# Reading a minibinder's interface with a bacterial cysteine hydrolase

The surface this binder covers on its target, a bacterial cysteine hydrolase, runs from an asparagine-bearing loop across lysine-bearing strands to an acidic helix. The 76-residue minibinder meets it with its first two helices and the loop between them.

Target sequence: MILYMQSNPLSVMKKLLLIIDMQEGFRCAESEAILPNLLKLKKSFKGKIVFSKFVNYENSLFEKQLNWSKFKRIEDQKIFSELHAANNIKLKHNTYTILNKELKEFIRDNKITTVYLCGIYTDVSIIKTAMDLFDNGIETFVIKDACSSLHGKECNNSAMDSIGYILGKKHILLTDDVCS

Starting binder: SGWDLPDDDEAYRYARWLLRGDDDYNEADLQVIFDELRASGSRRALRVFADYAIRFKARGGDLSSEKLAYFLARIR

Co-folded model of the target and the binder:
């Protein structure tokens, strides 16, 4: 693992696949639909893989402003059983962005230069995190067919169009573009 | 130079990130993690695991006293 990275100078580019919030409390037809592509990515991605986990807490703005108390219990917070592996790194967050202090430290500590986004929701955490990564000078790709929104297909497609304008259309990929 | 040491211990860095929080591991998960860290050959990574496992058990985590003793014996 380390030796393979050191023996290939052209591999100094450090890539991160960030699989956003694929958690049991978000399980529905829309989130399940991207599982085949996420499994393909998890199996073949050449780089670091991190799962994000949304965790709600007592008296959060989700509770106070949105009247929404889900994700305070472990049953909601668990990563989809199809994607679970004990040895996968999982980083918690409690807002819309995934790019919090913990992920920033991970990126710096592991010398990550390029981040690939997938998971849910395209129109919430994915677009917010794409902007935050861009603002922090990190090359960012979004894997279109591995992103979904529980708000439906129209919201997902509109958000993906916006992401394309924000990042540039060359930074919107398909699973097969990454898995080659 | 002063650049020749600890930065190269990828298994240690990996262990620090993997075992950072209050994850919902069960005993089988901890066995998988232990086996991978032991296979890496990194004593520092195994120290991270030992410290985590002790705290995990103390907080009522899903880990038997027998399994904790098994882990600690093999980390010496």
């Amino acid at each position: 693992m380390i030796l393979y990275m050191q023996s290939n100078p052209l591999s100094v580019m450090k890539k991160l696949l960030l699989i956003i919030d694929m958690q049991e409390g978000f399980r529905c037809a829309e989130s399940e639909a991207i599982l085949p592509n996420l499994l393909k990515l998890k199996k073949s991605f050449k780089g670091k893989i991190v799962f994000s986990k949304f965790v709600n807490y007592e008296n959060s703005l989700f509770e106070k402003q949105l009247n929404w108390s889900k994700f305070k219990r472990i049953e909601d917070q668990k990563i989809f059983s199809e994607l679970h592996a004990a040895n996968n790194i999982k980083l918690k967050h409690n807002t819309y962005t995934i790019l919090n202090k913990e992920l920033k430290e991970f990126i710096r500590d592991n010398k990550i230069t390029t981040v690939y986004l997938c998971g849910i929701y395209t129109d919430v955490s994915i677009i917010k995190t794409a902007m935050d990564l861009f603002d922090n000078g990190i090359e960012t790709f979004v894997i279109k067919d591995a992103c979904s929104s529980l708000h439906g297909k129209e919201c997902n497609n509109s958000a993906m169009d916006s992401i394309g304008y924000i990042l540039g259309k060359k930074h919107i990929l398909l699973t097969d573009d990454v898995c080659s | 130079s002063g650049w020749d040491l600890p930065d190269d211990d990828e298994a240690y860095r990996y262990a620090r990130w993997l075992l950072r929080g209050d994850d919902d591991y069960n005993e089988a998960d901890l066995q998988v993690i232990f086996d991978e860290l032991r296979a890496s050959g990194s004593r520092r990574a195994l120290r991270v695991f030992a410290d985590y496992a002790i705290r995990f058990k103390a907080r009522g985590g899903d880990l038997s006293s027998e399994k904790l003793a098994y882990f600690l014996a093999r980390i010496r």

All structures and outcomes here are computed, not measured. Every edit is to the binder, and each design builds on the best design so far, initially the starting binder.

## The first helix and its flanking contacts

Problem 1: Binder E10 and D24 form salt bridges with target K48 and K53, while binder D29 hydrogen-bonds to target H84 and touches A86. Are E10Q, D24W and D29N likely to make the binder stickier?

Solution: No, likely far less sticky. No reliable pose emerges. Removing three negative charges may spoil the match with this lysine-rich surface, but the edits' effects cannot be separated.

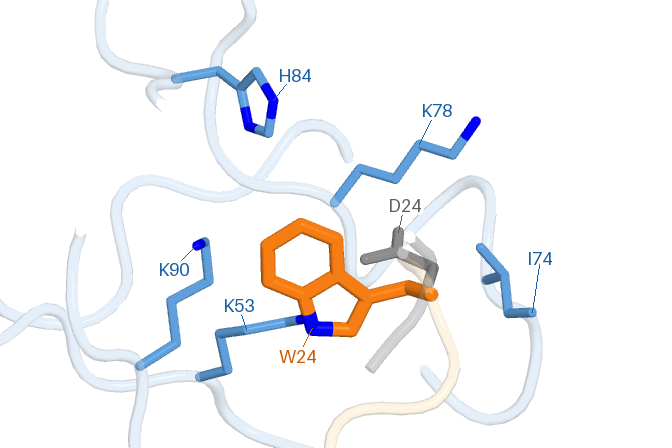
D24W is overlaid on the earlier pose near target K53, I74 and K90, with the old side chain gray, the new one orange and target residues blue. The close-ups each come from a single predicted structure, whose polar contacts are dashed; the description keeps to bonds found in a majority of the models.

Problem 2: Binder W17 rests against target I89, L91, E105 and F106 and hydrogen-bonds to D109. Binder D29 bonds to target H84. Predict the direction in which W17N and D29S shift affinity.

Solution: Downward; affinity likely drops sharply, and the binder cannot be placed with confidence. Asparagine probably covers the hydrophobic patch poorly, and serine may fall short of target H84.

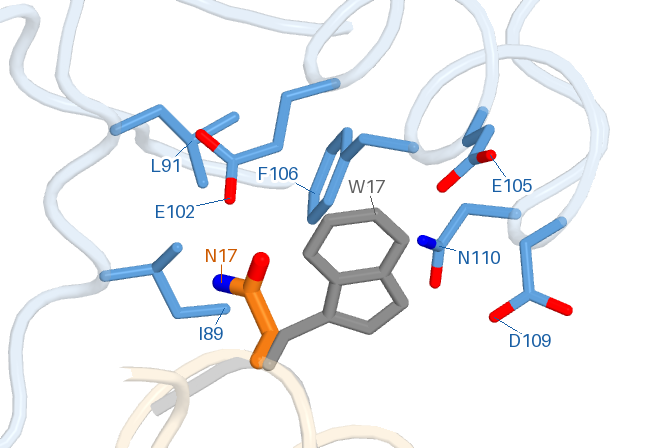
W17N is overlaid on the earlier pose beside target I89, L91, F106 and D109.

Problem 3: Binder L18 lies against target N87, N88 and I89, while binder A11 has no stable target contact. In what direction, if any, would A11S and L18R move binding?

Solution: Steeply downward, by prediction, with no dependable pose. L18R is the likelier cause, since burying a charge where leucine sits means stripping away its water.

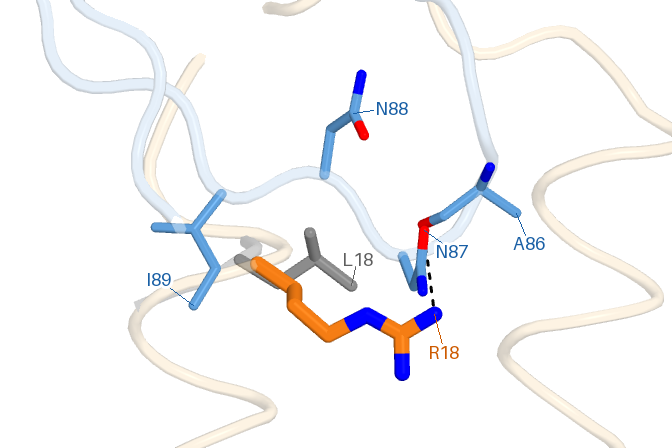
L18R is shown with target A86, N87, N88 and I89.

Problem 4: Binder W17 and L18 both touch target I89, and binder D29 bonds to target H84. Is the W17Y, L18R, D29I variant a stronger binder than the best design so far?

Solution: No, it is predicted to be much weaker, and its placement is uncertain. Arginine may again be responsible, and isoleucine cannot supply aspartate's hydrogen bond, so this says little about tyrosine.

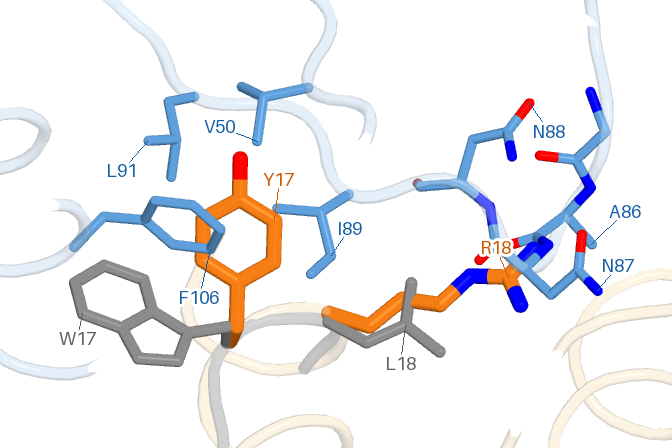
W17Y and L18R are overlaid on the earlier pose near target N87, I89, L91 and F106.

Problem 5: Binder A11 makes no lasting contact, while W17 covers the patch around target I89, L91 and F106. You are considering ordering the A11V, W17H variant. Should it bind better or worse than the best design so far?

Solution: Neither; predicted binding is about the same, so the edits are not kept. Histidine loses target L91 but retains I89, E105, F106 and the D109 hydrogen bond, plausibly because it also offers an aromatic ring with an NH. The pose shifts, and new bonds from binder G21 and D22 to target K92 and K53 may compensate.

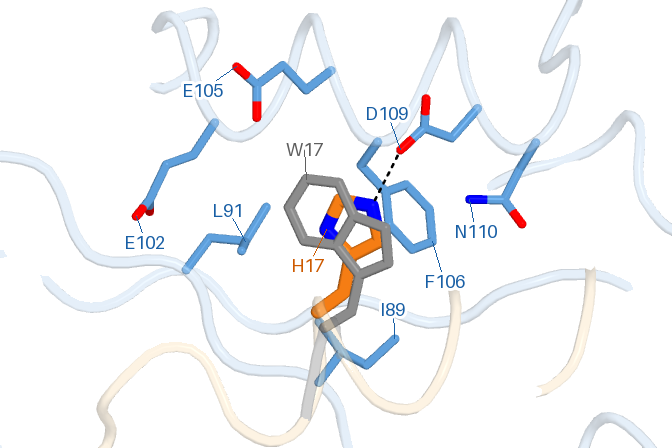
W17H is shown with target I89, L91, E105, F106 and D109.

Problem 6: Binder R13 touches target D109, and binder L18 meets the target loop from N87 to I89. Are R13Y and L18K likely to make the binder stickier?

Solution: No, likely far less sticky, with no trustworthy pose. Lysine echoes arginine at position 18, suggesting that positive charge is unwelcome there, though R13Y may contribute.

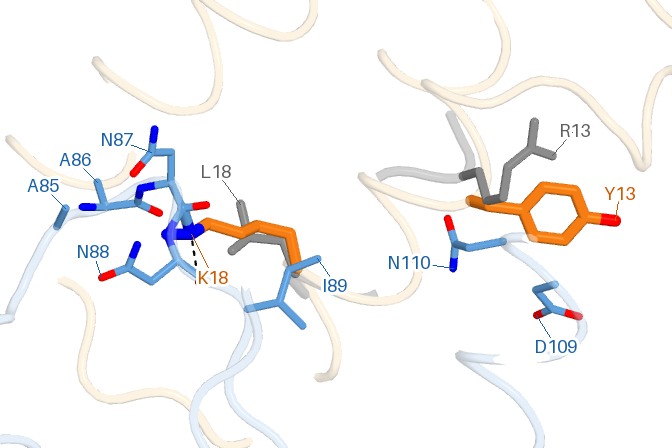
L18K and R13Y are shown with target N87, I89, D109 and N110.

## The connecting loop and the helices on either side

Problem 7: Binder R20 forms salt bridges with target E102 and E105. In the binder's second helix, D29 and E36 hydrogen-bond to target H84 and N87. Predict how R20A, D29E and E36K shift affinity.

Solution: Downward; affinity likely falls a long way. No convincing pose is found. Deleting one charge, moving another outward and reversing a third could disrupt several polar contacts at once.

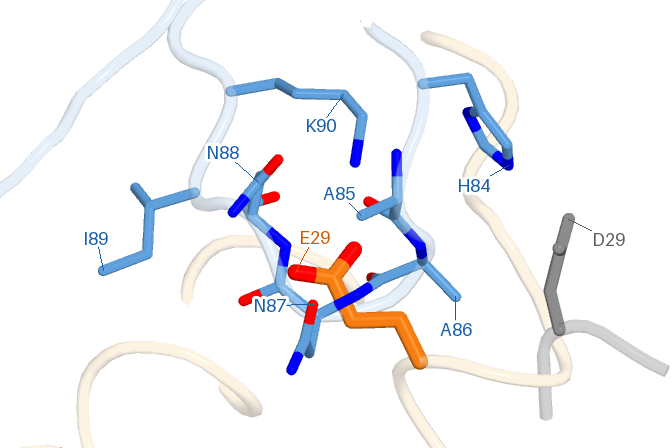
D29E is overlaid on the earlier pose near target H84, A86 and N87.

Problem 8: Binder D8 has no consistent target contact, and loop residue D22 only grazes target K92. In what direction, if any, would D8E and D22W move binding?

Solution: Predicted binding stays put, and the starting binder remains the best design so far. Neither new side chain settles on the target, which probably explains the indifference, although binder W17 loses its hydrogen bond to target D109.

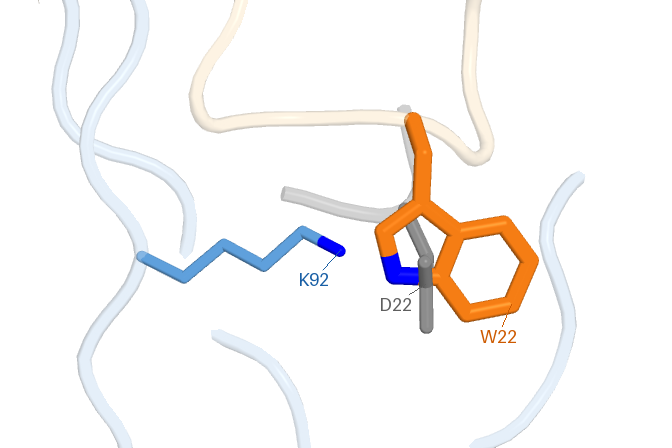
D22W is shown with target K92.

Problem 9: Binder W17 covers the hydrophobic patch, D24 pairs with target K53, and binder E36 bonds to target N87. Is the W17F, D24Y, E36L variant stronger than the best design so far?

Solution: No, it is predicted to be weaker. In a shifted pose, binder Y24 gains hydrogen bonds to the backbone of target Q77 and K78. However, binder F17 loses target L91 and D109, binder L36 only touches target N87, and binder R20 loses its bridge to target E102. These losses apparently outweigh the gains.

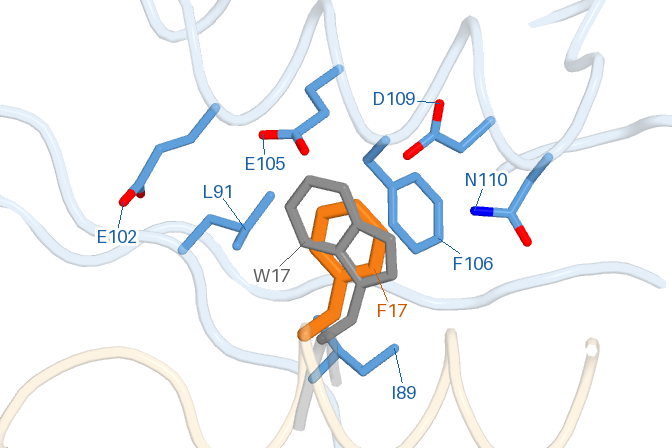
W17F is shown with target I89, L91, F106 and D109.

Problem 10: In the binder's loop, G21 has no stable contact and Y25 just brushes target A86 and K90. Before ordering the G21L, Y25H variant, would you expect better or worse binding?

Solution: Better; predicted binding improves, and both edits are carried forward. Binder L21 grazes target K92, and binder H25 remains marginal. The pose shifts, bringing binder D23 against target I74, while binder Y14 loses a hydrogen bond to target N87 and binder L18 leaves target N88. The contacts do not clearly explain the gain; replacing glycine may stiffen the loop.

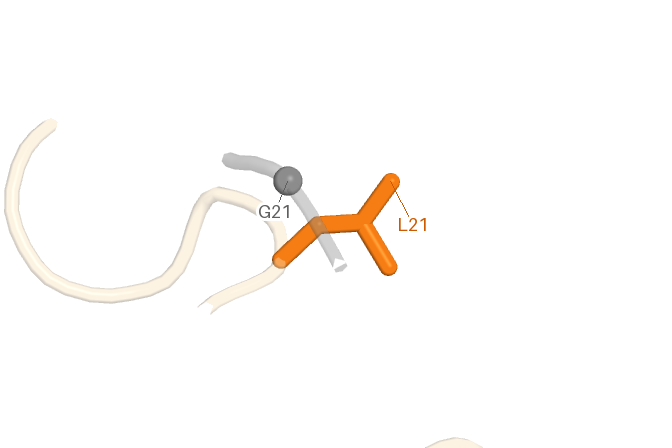
G21L is shown with no target residue close enough to draw.

Problem 11: Binder E10 pairs with target K48, and binder L21 skims target K92. Are E10P and L21A likely to make the binder stickier?

Solution: No, likely unchanged, and neither edit is kept. Binder A21 only brushes the target. Salt bridges to target K48 and K53 disappear, while binder D23 gains one with target K90, suggesting that these peripheral charge pairs can be traded.

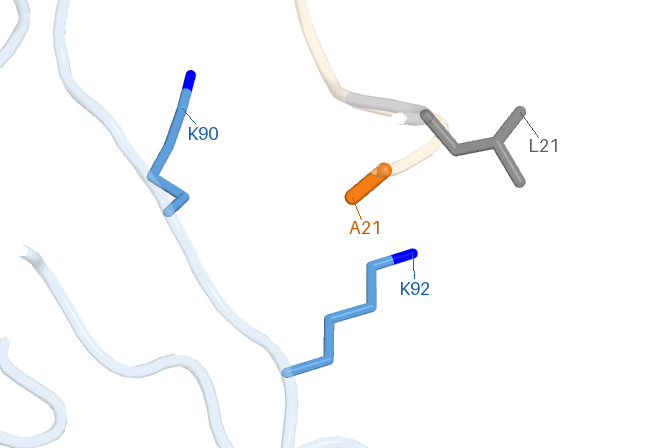
L21A is shown with target K90 and K92.

## Along the target's acidic helix and asparagine loop

Problem 12: Binder R13 now touches target D109 and hydrogen-bonds to its backbone, while binder V32 rests on target A86. Predict the direction in which R13Y and V32F shift affinity.

Solution: Downward; affinity likely drops. Tyrosine touches target D109 without the hydrogen bond, phenylalanine reaches target A86 and N87, and the binder loop trades its bridge to target K53 for one to K90. Either ring may be too bulky for its site.

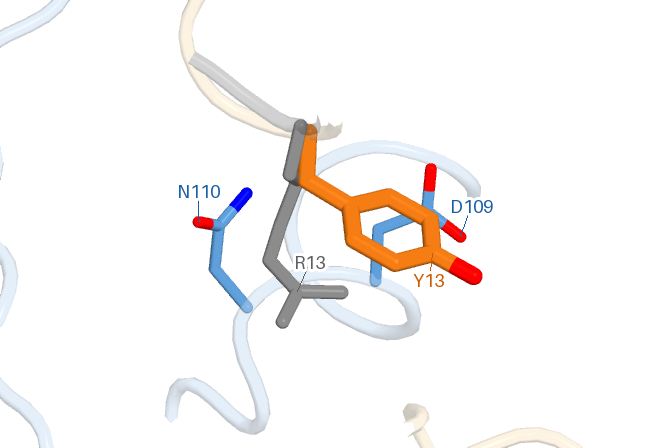
R13Y is shown with target D109 and N110.

Problem 13: Binder L18 touches target N87 and I89, binder D23 touches target I74, and binder D22 has no regular partner. In what direction, if any, would L18Y, D22S and D23N move binding?

Solution: Downward, by prediction. Each new residue gains a hydrogen bond, to target A86, K90 and K92 respectively. Yet the pose shifts, and binder W17 loses target I89 and L91. The added polar bonds probably fail to repay that hydrophobic packing.

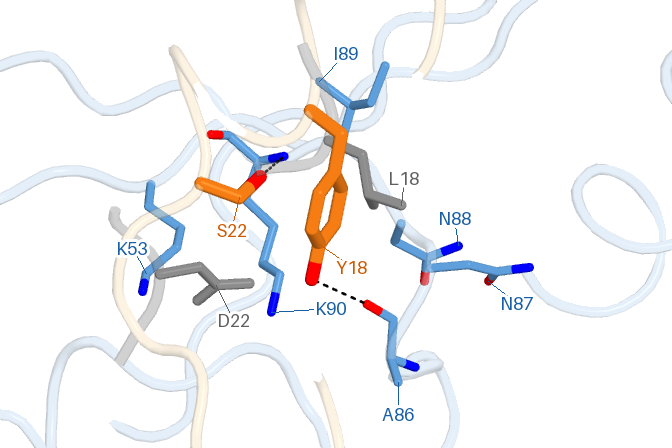
L18Y and D22S are shown with target A86, N87, I89 and K90.

Problem 14: Binder R13 bonds to target D109, while binder L18 and D23 lean on target I89 and I74. Is the R13A, L18I, D23T variant stronger than the best design so far?

Solution: No, it is modelled as weaker. Binder I18 and T23 keep their predecessors' partners, but A13 loses contact and Y14 leaves target I89. The first helix may therefore sit less snugly.

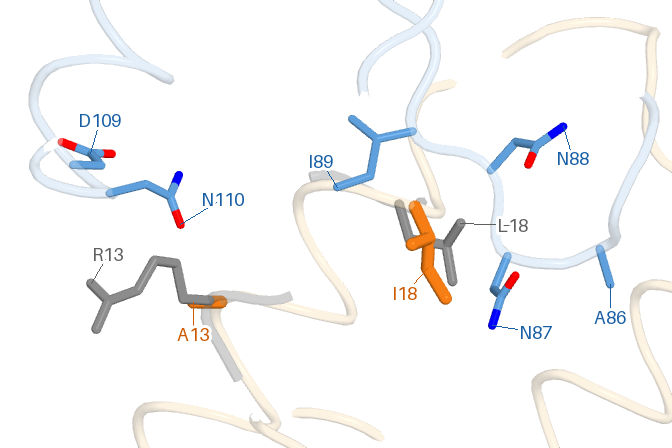
L18I and R13A are shown with target N87, I89 and D109.

## The binder's amino-terminal end and scaffold

Problem 15: Binder W3, near the amino terminus, and Y52, in the third helix, have no stable target contacts; R13 bonds to the backbone of target D109. If you order the W3F, R13I, Y52F variant, should it bind better or worse?

Solution: Better; predicted binding improves, and all three edits are carried forward. Neither phenylalanine engages the target, and isoleucine only brushes target D109 and N110. The pose shifts: binder R20 meets target L91, the backbone of binder D22 bonds to target K92, and binder D23 pairs with target K90, while the bridge to target K53 is lost. This reseating may explain the gain, but no single edit can be credited.

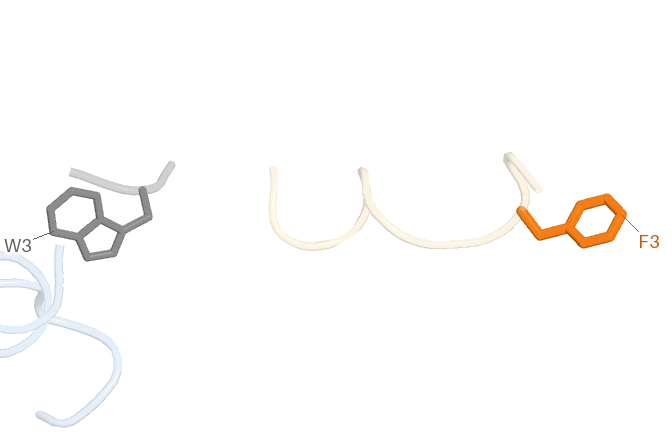
W3F is shown with the old binder overlaid on the new pose and no target residue close enough to draw.

Problem 16: Binder F3 and P6, in the opening loop, and F71, in the fourth helix, all lack lasting target contacts. Are F3W, P6S and F71W likely to make the binder stickier?

Solution: Yes, likely stickier, and the edits are kept. Binder W3 now nestles against target K48, I89, F106 and N110, while binder S6 and W71 stay out of the interface. Binder G2 bonds backbone to backbone with target G47, and the bridges to target K48 and K53 return. Tryptophan had no stable contact here earlier, so its fit probably depends on context, perhaps the new pose or a loop freed of proline.

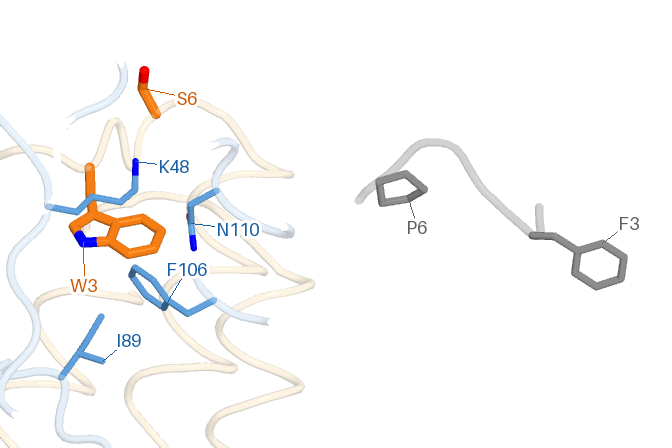
F3W and P6S are shown near target K48, I89, F106 and N110, with the old binder overlaid on the new pose.

## The interface as a whole

Design 16 is the best overall, with far better predicted binding than the start. It carries P6S, R13I, G21L, Y25H, Y52F and F71W, with W3 restored.

Final binder: SGWDLSDDDEAYIYARWLLRLDDDHNEADLQVIFDELRASGSRRALRVFADFAIRFKARGGDLSSEKLAYWLARIR

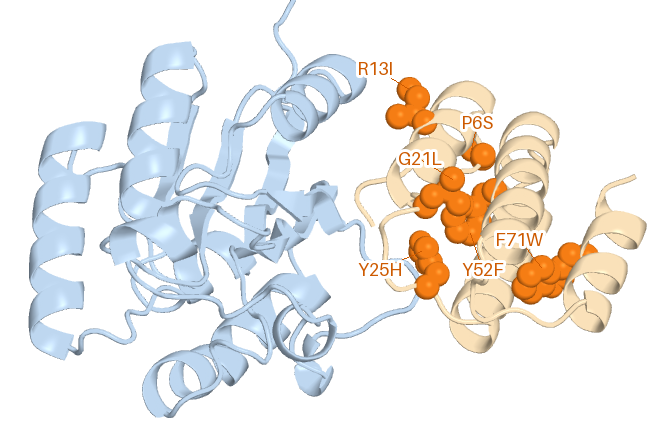
The final complex shows the target in pale blue and the binder in pale orange, with side chains that differ from the start as orange spheres.

The predictions favor covering the hydrophobic patch at target I89, L91 and F106. At binder position 17, they favor an aromatic ring that can donate a hydrogen bond: tryptophan, with histidine tolerated in one design. Binder Y14, L18 and a suitably placed W3 extend that cover.

They also favor keeping binder D29 beside target H84, compact V32 and I33 over target A86, and binder E36 beside target N87. Acidic residues at binder positions 23 and 24 suit target K90 and K53, though individual salt bridges appear exchangeable.

Because every design combines edits, advice on single positions remains an inference. Still, the predictions argue against positive charge at binder position 18, replacing D29, and gaining peripheral hydrogen bonds at the expense of central hydrophobic packing.